# A helical minibinder against CheX

The target is CheX, a chemotaxis signal relay protein from Rhodobacterales, or possibly one domain of it.

Target sequence: MDDVLKLPETMDVARARTLFDDLFRRRGTPLTIDASRVEKASALAVEVMVASARQWRSDGISFAIAPMSDAMLETCGGLGLDPGTFMPAHAPIAKEGGAR

Starting 71-residue minibinder: SNLTKEEIEEVKKESPGLIEALNSLVEILKKAIESGDEEKIEDLKEQLKVFIELIESFFERIAAEIRARNN

This is the structural model for those sequences.
Amino acid sequence: MDDVLKLPETMDVARARTLFDDLFRRRGTPLTIDASRVEKASALAVEVMVASARQWRSDGISFAIAPMSDAMLETCGGLGLDPGTFMPAHAPIAKEGGAR
Amino acid sequence: SNLTKEEIEEVKKESPGLIEALNSLVEILKKAIESGDEEKIEDLKEQLKVFIELIESFFERIAAEIRARNN
Repeated sequence: MDDVLKLPETMDVARARTLFDDLFRRRGTPLTIDASRVEKASALAVEVMVASARQWRSDGISFAIAPMSDAMLETCGGLGLDPGTFMPAHAPIAKEGGAR
Repeated sequence: SNLTKEEIEEVKKESPGLIEALNSLVEILKKAIESGDEEKIEDLKEQLKVFIELIESFFERIAAEIRARNN
């Protein structure tokens, strides 16, 4: 079972520093980030999460940001980030929930 | 920077996502500069400064591990 890291409502710079340290300590282990409560996120916080998604994927280790609040999705979109960045590495049905 | 060439290459292996994310944040700042939104520019400059500090701390941690391993 993946470890779960729950984000607060505001991912300001101070929280991004904390997240960075948490992610450093968790390298090499499966992780799910729960962003369902996020109402506001700095660009730094999002980029830290993107870096982790890329690192875990490169390592072949399970990583996802799920669930994501609407505010988190909107922030990522505004930064020009591909929604697929946060999908699990082995999610072949990610194309809208499967073959229907 | 006191890192040897070998230490730099090892750090790159441990941080491919960090460098890409740093480049991404720089591009976001460049776009803010082009738009002329001064409050956003100053905010992003501060965030970039913090990210560089975090990456430098990460490099020092990894370099220390490399030096300990070569002892």

The site is mostly helical. Target V13, F20, F24, L44, A51 and L79 offer nonpolar surface, interspersed with the charges of R17, E47 and R54. The binder lays its helices 2 and 3 across them.

All structures and effects on binding here are computed predictions, not measurements. Each variant is compared with its parent, the best design up to that point. Swaps are always in the binder, and target residues are identified as such.

## The middle of the interface

The first variant is L44R/F51N. Binder L44 only grazes target A43, while F51 rests on the target's own L44. The calculations indicate that the pair strongly disfavors complex formation. No reliable docking emerges. Losing an aromatic ring against a leucine is a plausible cause, though the new arginine may contribute.

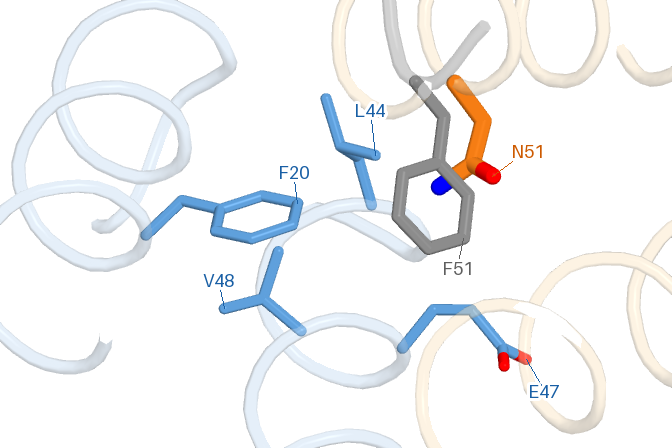
F51N beside target F20, L44, E47 and V48, with the old side chain gray, the new one orange and target residues blue. Throughout, dashed lines are the polar contacts of just the one model drawn; the text goes by what most predictions agree on, which may be fewer bonds.

In G17A/A21Y/F58M, G17 starts at the fringe of target A51 and R54, A21 against target E47 and A51, and F58 against target F20 and F24. This form is predicted to grip far less tightly. It cannot be placed with confidence, perhaps because tyrosine needs much more room than alanine.

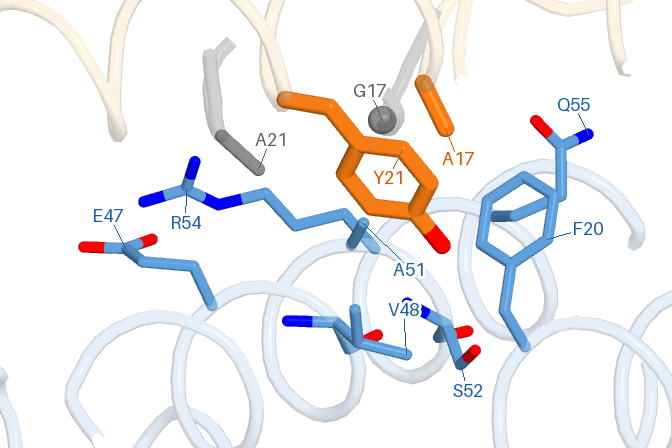
A21Y and G17A laid onto the parent's pose, near target E47, A51, R54 and Q55.

A21M/Q47F/F51R changes A21 and F51 along with Q47, which touches target V13 and L44 and hydrogen bonds to the backbone of target A43 and L44. Set against the parent, it is a much weaker predicted binder. Its placement is uncertain. Phenylalanine cannot supply glutamine's hydrogen bonds, but any of these swaps could be responsible.

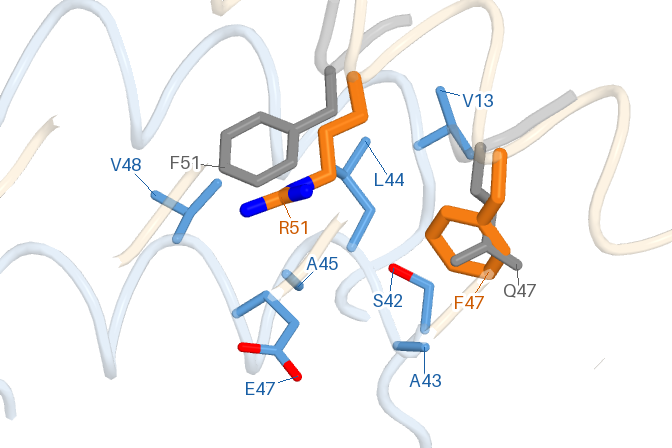
Q47F and F51R laid onto the parent's pose, near target V13, A43, L44 and E47.

P16S/A21L/L54H replaces a proline skimming target Q55, the same alanine, and a leucine lying on target R17 and F20. The calculations indicate that it disfavors the complex. The binder docks differently: L21 now meets target R17, F20 and L44, while H54 hydrogen bonds to target E47 and touches V50, A51 and R54. The two positions roughly trade patches, suggesting that the original arrangement no longer fits.

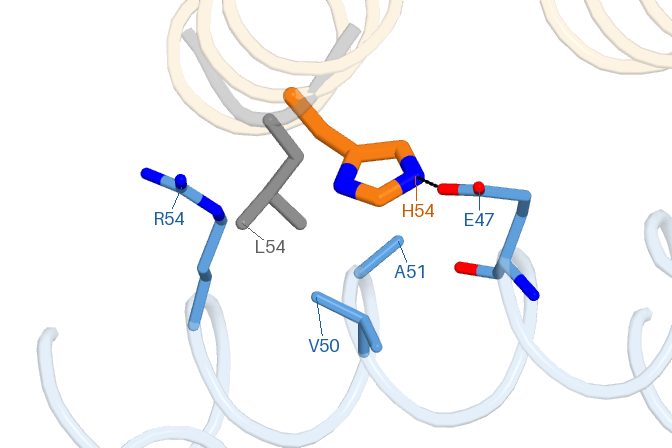
L54H near target E47, V50, A51 and R54, with the parent laid onto the new pose.

## Helix 2 and its neighbors

E20W/S24K alters two polar contacts, the E20 salt bridge to target R54 and the S24 hydrogen bond to target E47. The modelled grip is far looser. W20 lies against target V50, R54 and L81, and K24 touches target E47 without a salt bridge. The added bulk apparently does not repay the lost polar interactions.

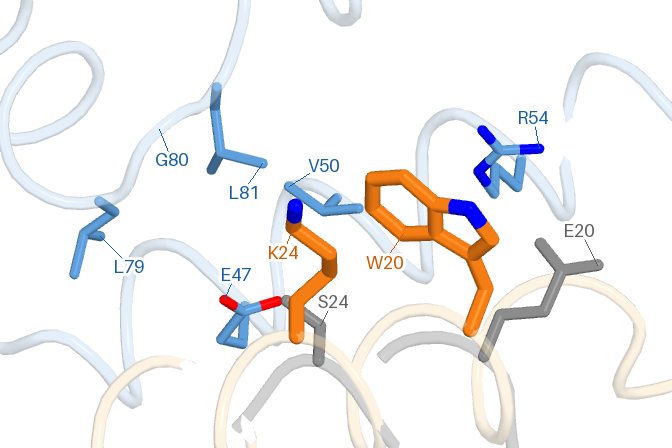
E20W and S24K with target E47, V50, R54 and L81.

S24H/F58E changes that serine again, together with the phenylalanine on target F20 and F24. This variant is a stronger predicted binder and becomes the parent. H24 keeps the hydrogen bond to target E47, adds one to the backbone of target L79, and nestles against target E47, L79 and L81. E58 still touches target F20 and F24. Histidine's combination of a flat ring and polar nitrogens is an attractive explanation, although neither swap is tested alone.

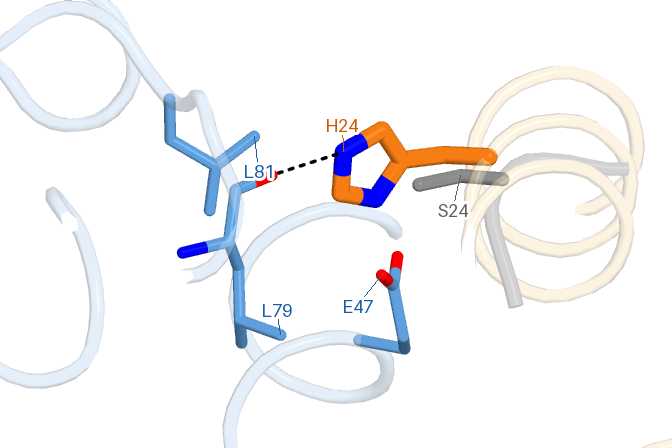
S24H with target E47, L79 and L81.

Next is G17Q/L18F. In this parent, the G17 backbone hydrogen bonds to target Q55, and L18 sits on target F20 and F24. Complex formation is computed to be less favorable. Q17 contacts target A51, R54 and Q55, F18 exchanges target F24 for A51, and E20 loses its salt bridge. The larger side chains may nudge helix 2 out of place.

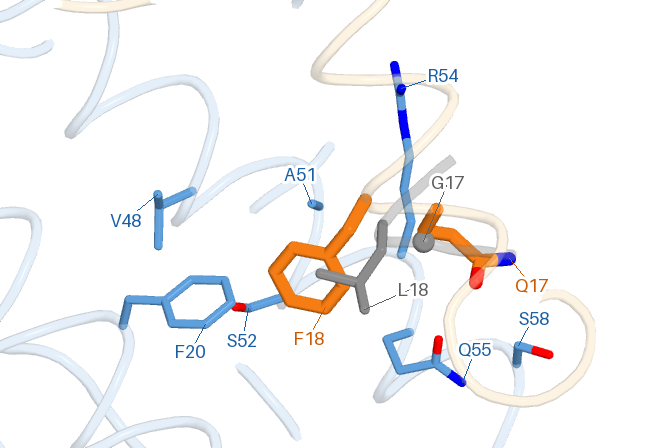
L18F and G17Q with target F20, A51, R54 and Q55.

A21F/I28F/F51L reshapes nonpolar contacts: A21 now lies on target V50 and A51, I28 on target L79, and F51 on target F20, L44 and E47. This form is expected to hold the target much less tightly. No dependable bound arrangement appears, which suggests that shape matters even when every replacement is hydrophobic.

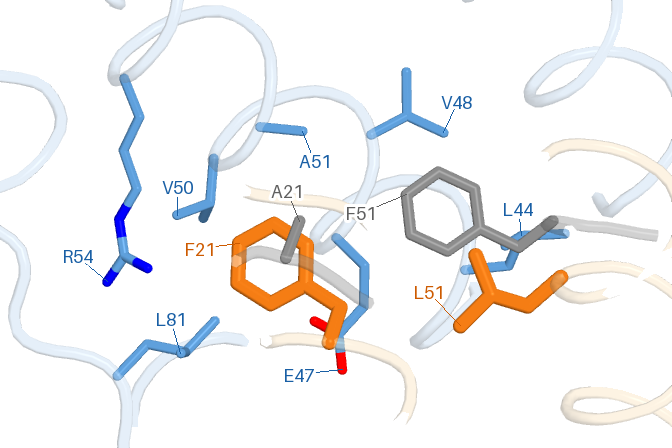
A21F and F51L with target L44, E47, V50 and A51.

L18I/L54I exchanges two leucines for their isomer, L18 on target F20 and F24, and L54 on target R17 and F20. Against the parent, it is a far weaker predicted binder. I54 keeps its partners, but I18 loses target F24 and F51 loses target E47. Branching nearer the backbone may spoil the fit, though these modest changes hardly explain so large a drop.

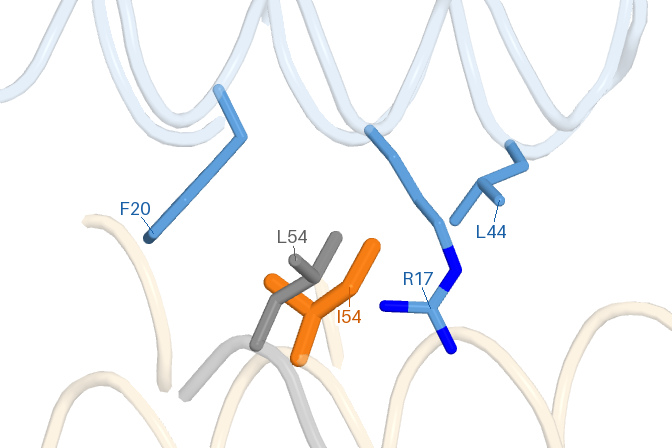
L54I with target R17, F20 and L44.

E20K/A21H/R61I replaces the glutamate paired with target R54, the alanine on target V50 and A51, and an arginine now without a lasting contact. The calculations indicate that it strongly disfavors binding. H21 hydrogen bonds to target E47 and R54, and I61 reaches target F24, but K20 puts a positive charge beside target R54. Repulsion there, or crowding at position 21, probably outweighs the gains.

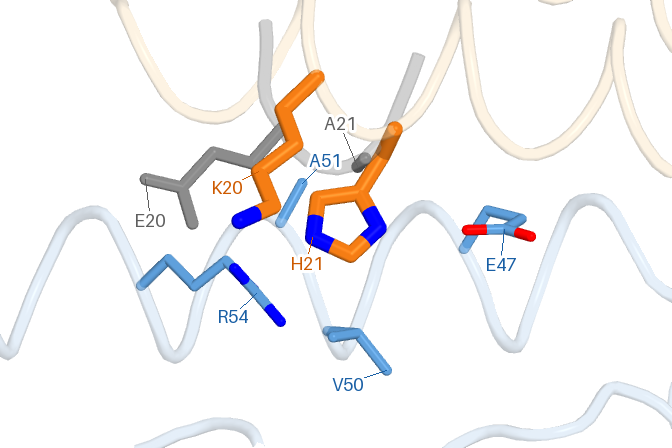
A21H and E20K with target E47, V50, A51 and R54.

In L25F/V26K, the old leucine touches target E47, while the valine has no persistent partner. This form is predicted to grip more tightly, and both swaps carry forward. F25 spreads over target A43, L44 and E47, and F51 gains target V48. K26 stays out of contact, so fuller packing by the ring is the likelier reason, though the lysine's share is unknown.

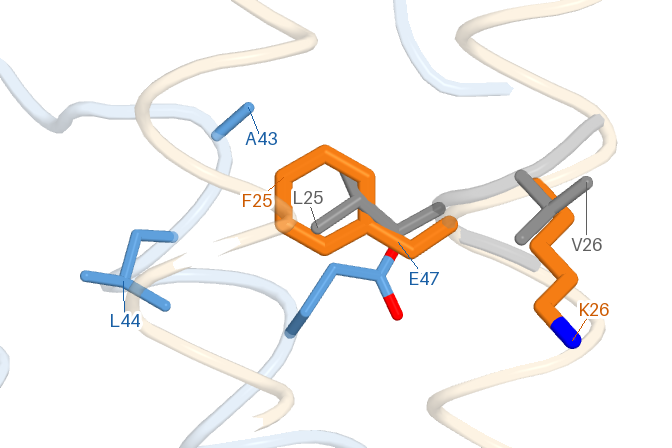
L25F and V26K with target A43, L44 and E47.

## Helix 3 and the adjoining contacts

A21E/Q47K puts charges in place of the alanine on target V50 and A51 and the glutamine bonded to the backbone of target A43 and L44. It is a much weaker predicted binder than its parent. No convincing complex forms. Glutamate would face a nonpolar patch, and lysine cannot both donate and accept hydrogen bonds as an amide does.

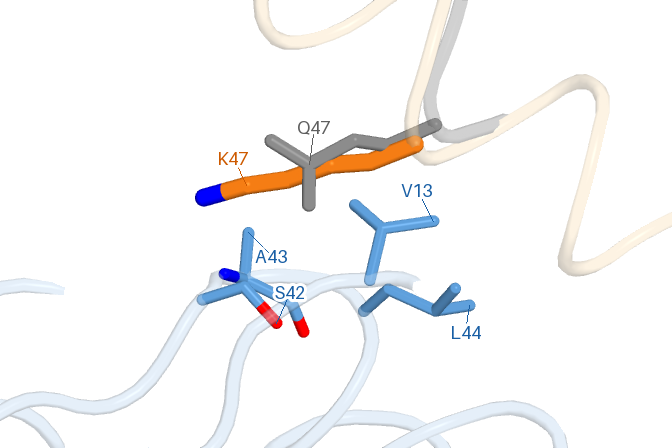
Q47K laid onto the parent's pose, near target V13, S42, A43 and L44.

E14D/Q47N/F51S shortens that glutamine, along with E14, which makes backbone hydrogen bonds with target R27 and Q55, and F51, which covers target L44, E47 and V48. The complex is computed to be far less favorable. D14 adds a salt bridge to target R27, but N47 loses the bond to target A43, and S51 scarcely reaches target L44. The shorter residues probably leave this patch underfilled.

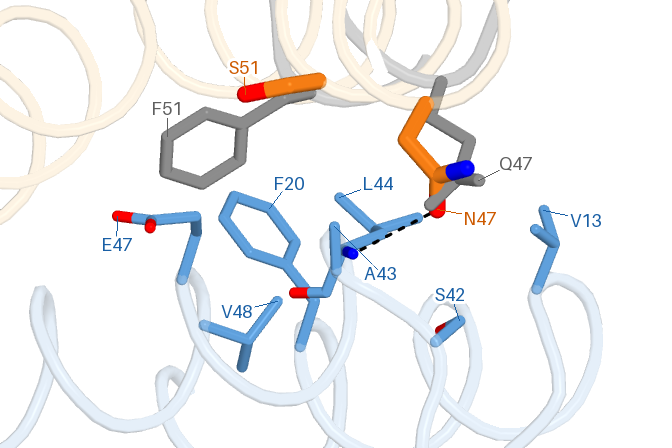
Q47N and F51S with target V13, A43, L44, E47 and V48.

A21I/E58G/R61N changes A21 on target V50 and A51, E58 on target F20 and F24, and R61, now near the like charge of target R27. The predicted hold is much looser. I21 adds target E47 and R54, and N61 meets target F24, but G58 offers the aromatic pair almost nothing. G17 also loses its bond to target Q55, and L18 leaves target F24, hinting that helix 2 is displaced.

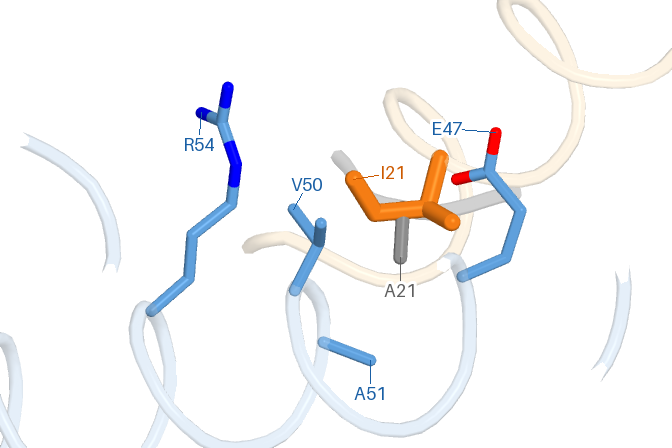
A21I with target E47, V50, A51 and R54.

A21L/F51Q/E53L replaces the same alanine, the ring over target L44, and the glutamate that forms a salt bridge with target R17. This variant is a far weaker binder in the calculations. Its position is unresolved, so the cause is uncertain: crowding, lost hydrophobic cover and a missing charge pair are all candidates.

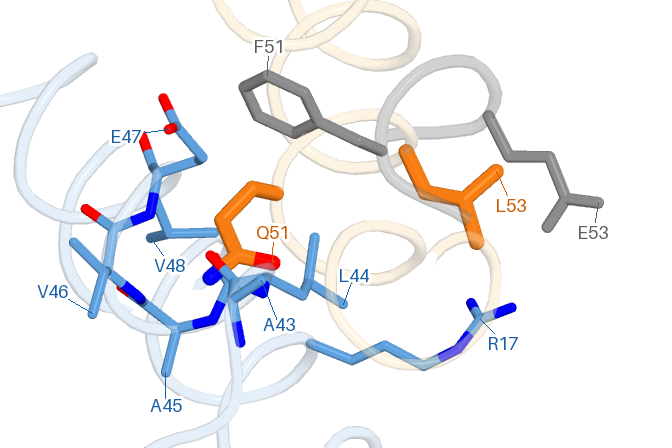
F51Q and E53L laid onto the parent's pose, near target R17, L44, E47 and V48.

## The rim near target R27 and Q55

P16H/G17I alters the start of helix 2, where P16 brushes target Q55 and S58 and the G17 backbone bonds to target Q55. The calculations indicate that it strongly disfavors association. H16 finds no stable partner, I17 presses on target A51, R54 and Q55, and L18 loses target F20 and F24. A side chain at 17 seems to prop the helix away.

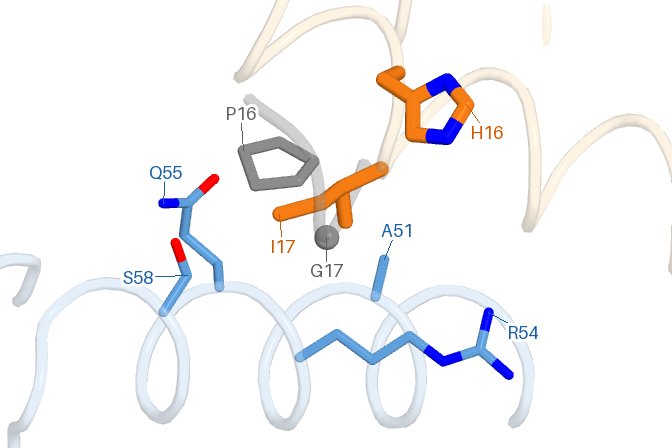
G17I and P16H with target A51, R54, Q55 and S58.

In A21L/I62E, the alanine lies on target V50 and A51, and the isoleucine only just reaches target R27. This form is predicted to grip far less tightly. L21 keeps the same partners and E62 forms a salt bridge with target R27, yet G17 loses its hydrogen bond and L18 leaves both target phenylalanines. Leucine plausibly acts as a wedge.

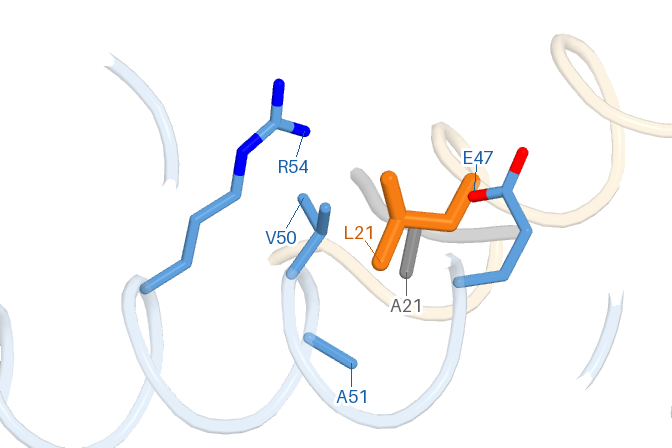
A21L with target E47, V50, A51 and R54.

S15T/R61L/I62V changes S15, which grazes target Q55, R61, close to the positive target R27, and I62, which skims that same arginine. It is a stronger predicted binder and becomes the parent. T15 and V62 make only glancing contacts and L61 has no steady one, while F51 regains target F20. Relief of charge repulsion may help, but the contacts do not single out a swap.

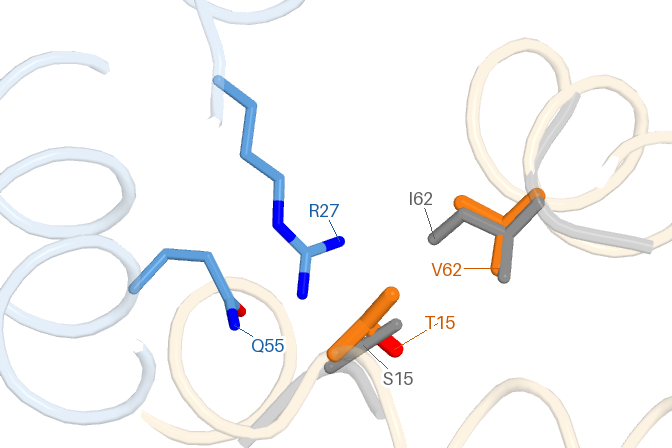
S15T and I62V with target R27 and Q55.

E14K/G17N/L18F replaces E14, with its backbone bonds to target R27 and Q55, G17, also bonded to target Q55, and L18 on target F20 and F24. Complex formation is computed to be much less favorable. N17 keeps its bond, but K14 loses target Q55, F18 trades target F24 for A51, and F51 loses target F20 and V48. Extra bulk here may disturb packing farther along the interface.

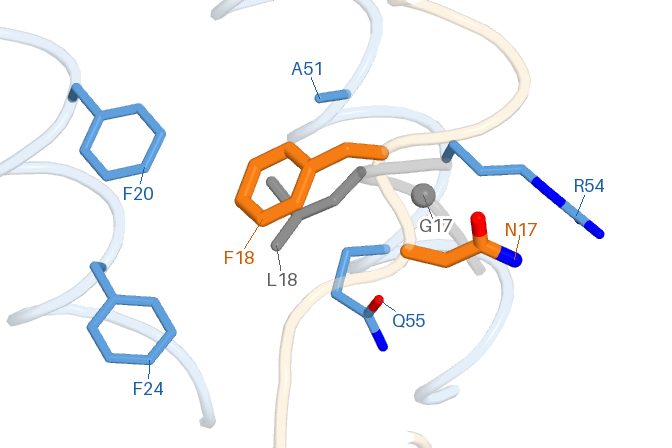
L18F and G17N with target F20, F24, A51, R54 and Q55.

## The interface as a whole

The best design carries S15T/S24H/L25F/V26K/F58E/R61L/I62V and is predicted to bind far better than the start, with a confidently modelled interface.

Final sequence: SNLTKEEIEEVKKETPGLIEALNHFKEILKKAIESGDEEKIEDLKEQLKVFIELIESEFELVAAEIRARNN

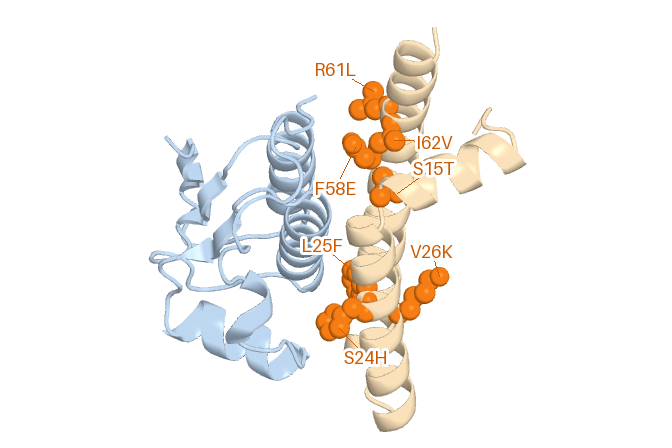
The final complex, with the target pale blue, the binder pale orange and side chains that differ from the start as orange spheres.

The predictions favor a closely fitted hydrophobic center. Aromatic rings at binder positions 25 and 51, helped by V50, surround target L44. Leucines at 18 and 54 cover target F20, and I28 meets target L79. Position 58 need not be aromatic, since glutamate also reaches target F20 and F24.

Around that center, they favor specific polar partners: histidine at 24 for target E47 and the L79 backbone, glutamine at 47 for the backbone of target A43 and L44, and glutamates at 20 and 53 opposite target R54 and R17, respectively.

They also favor glycine at 17 and alanine at 21, where helix 2 passes close to target A51. Every variant that enlarges either has weaker predicted binding, even when it adds contacts. Because the swaps always come in groups, these preferences remain inferences. The things to avoid appear to be bulk at those two positions, loss of the ring at 51, isoleucine in place of the leucine pair, and positive charge beside target R54 or R27.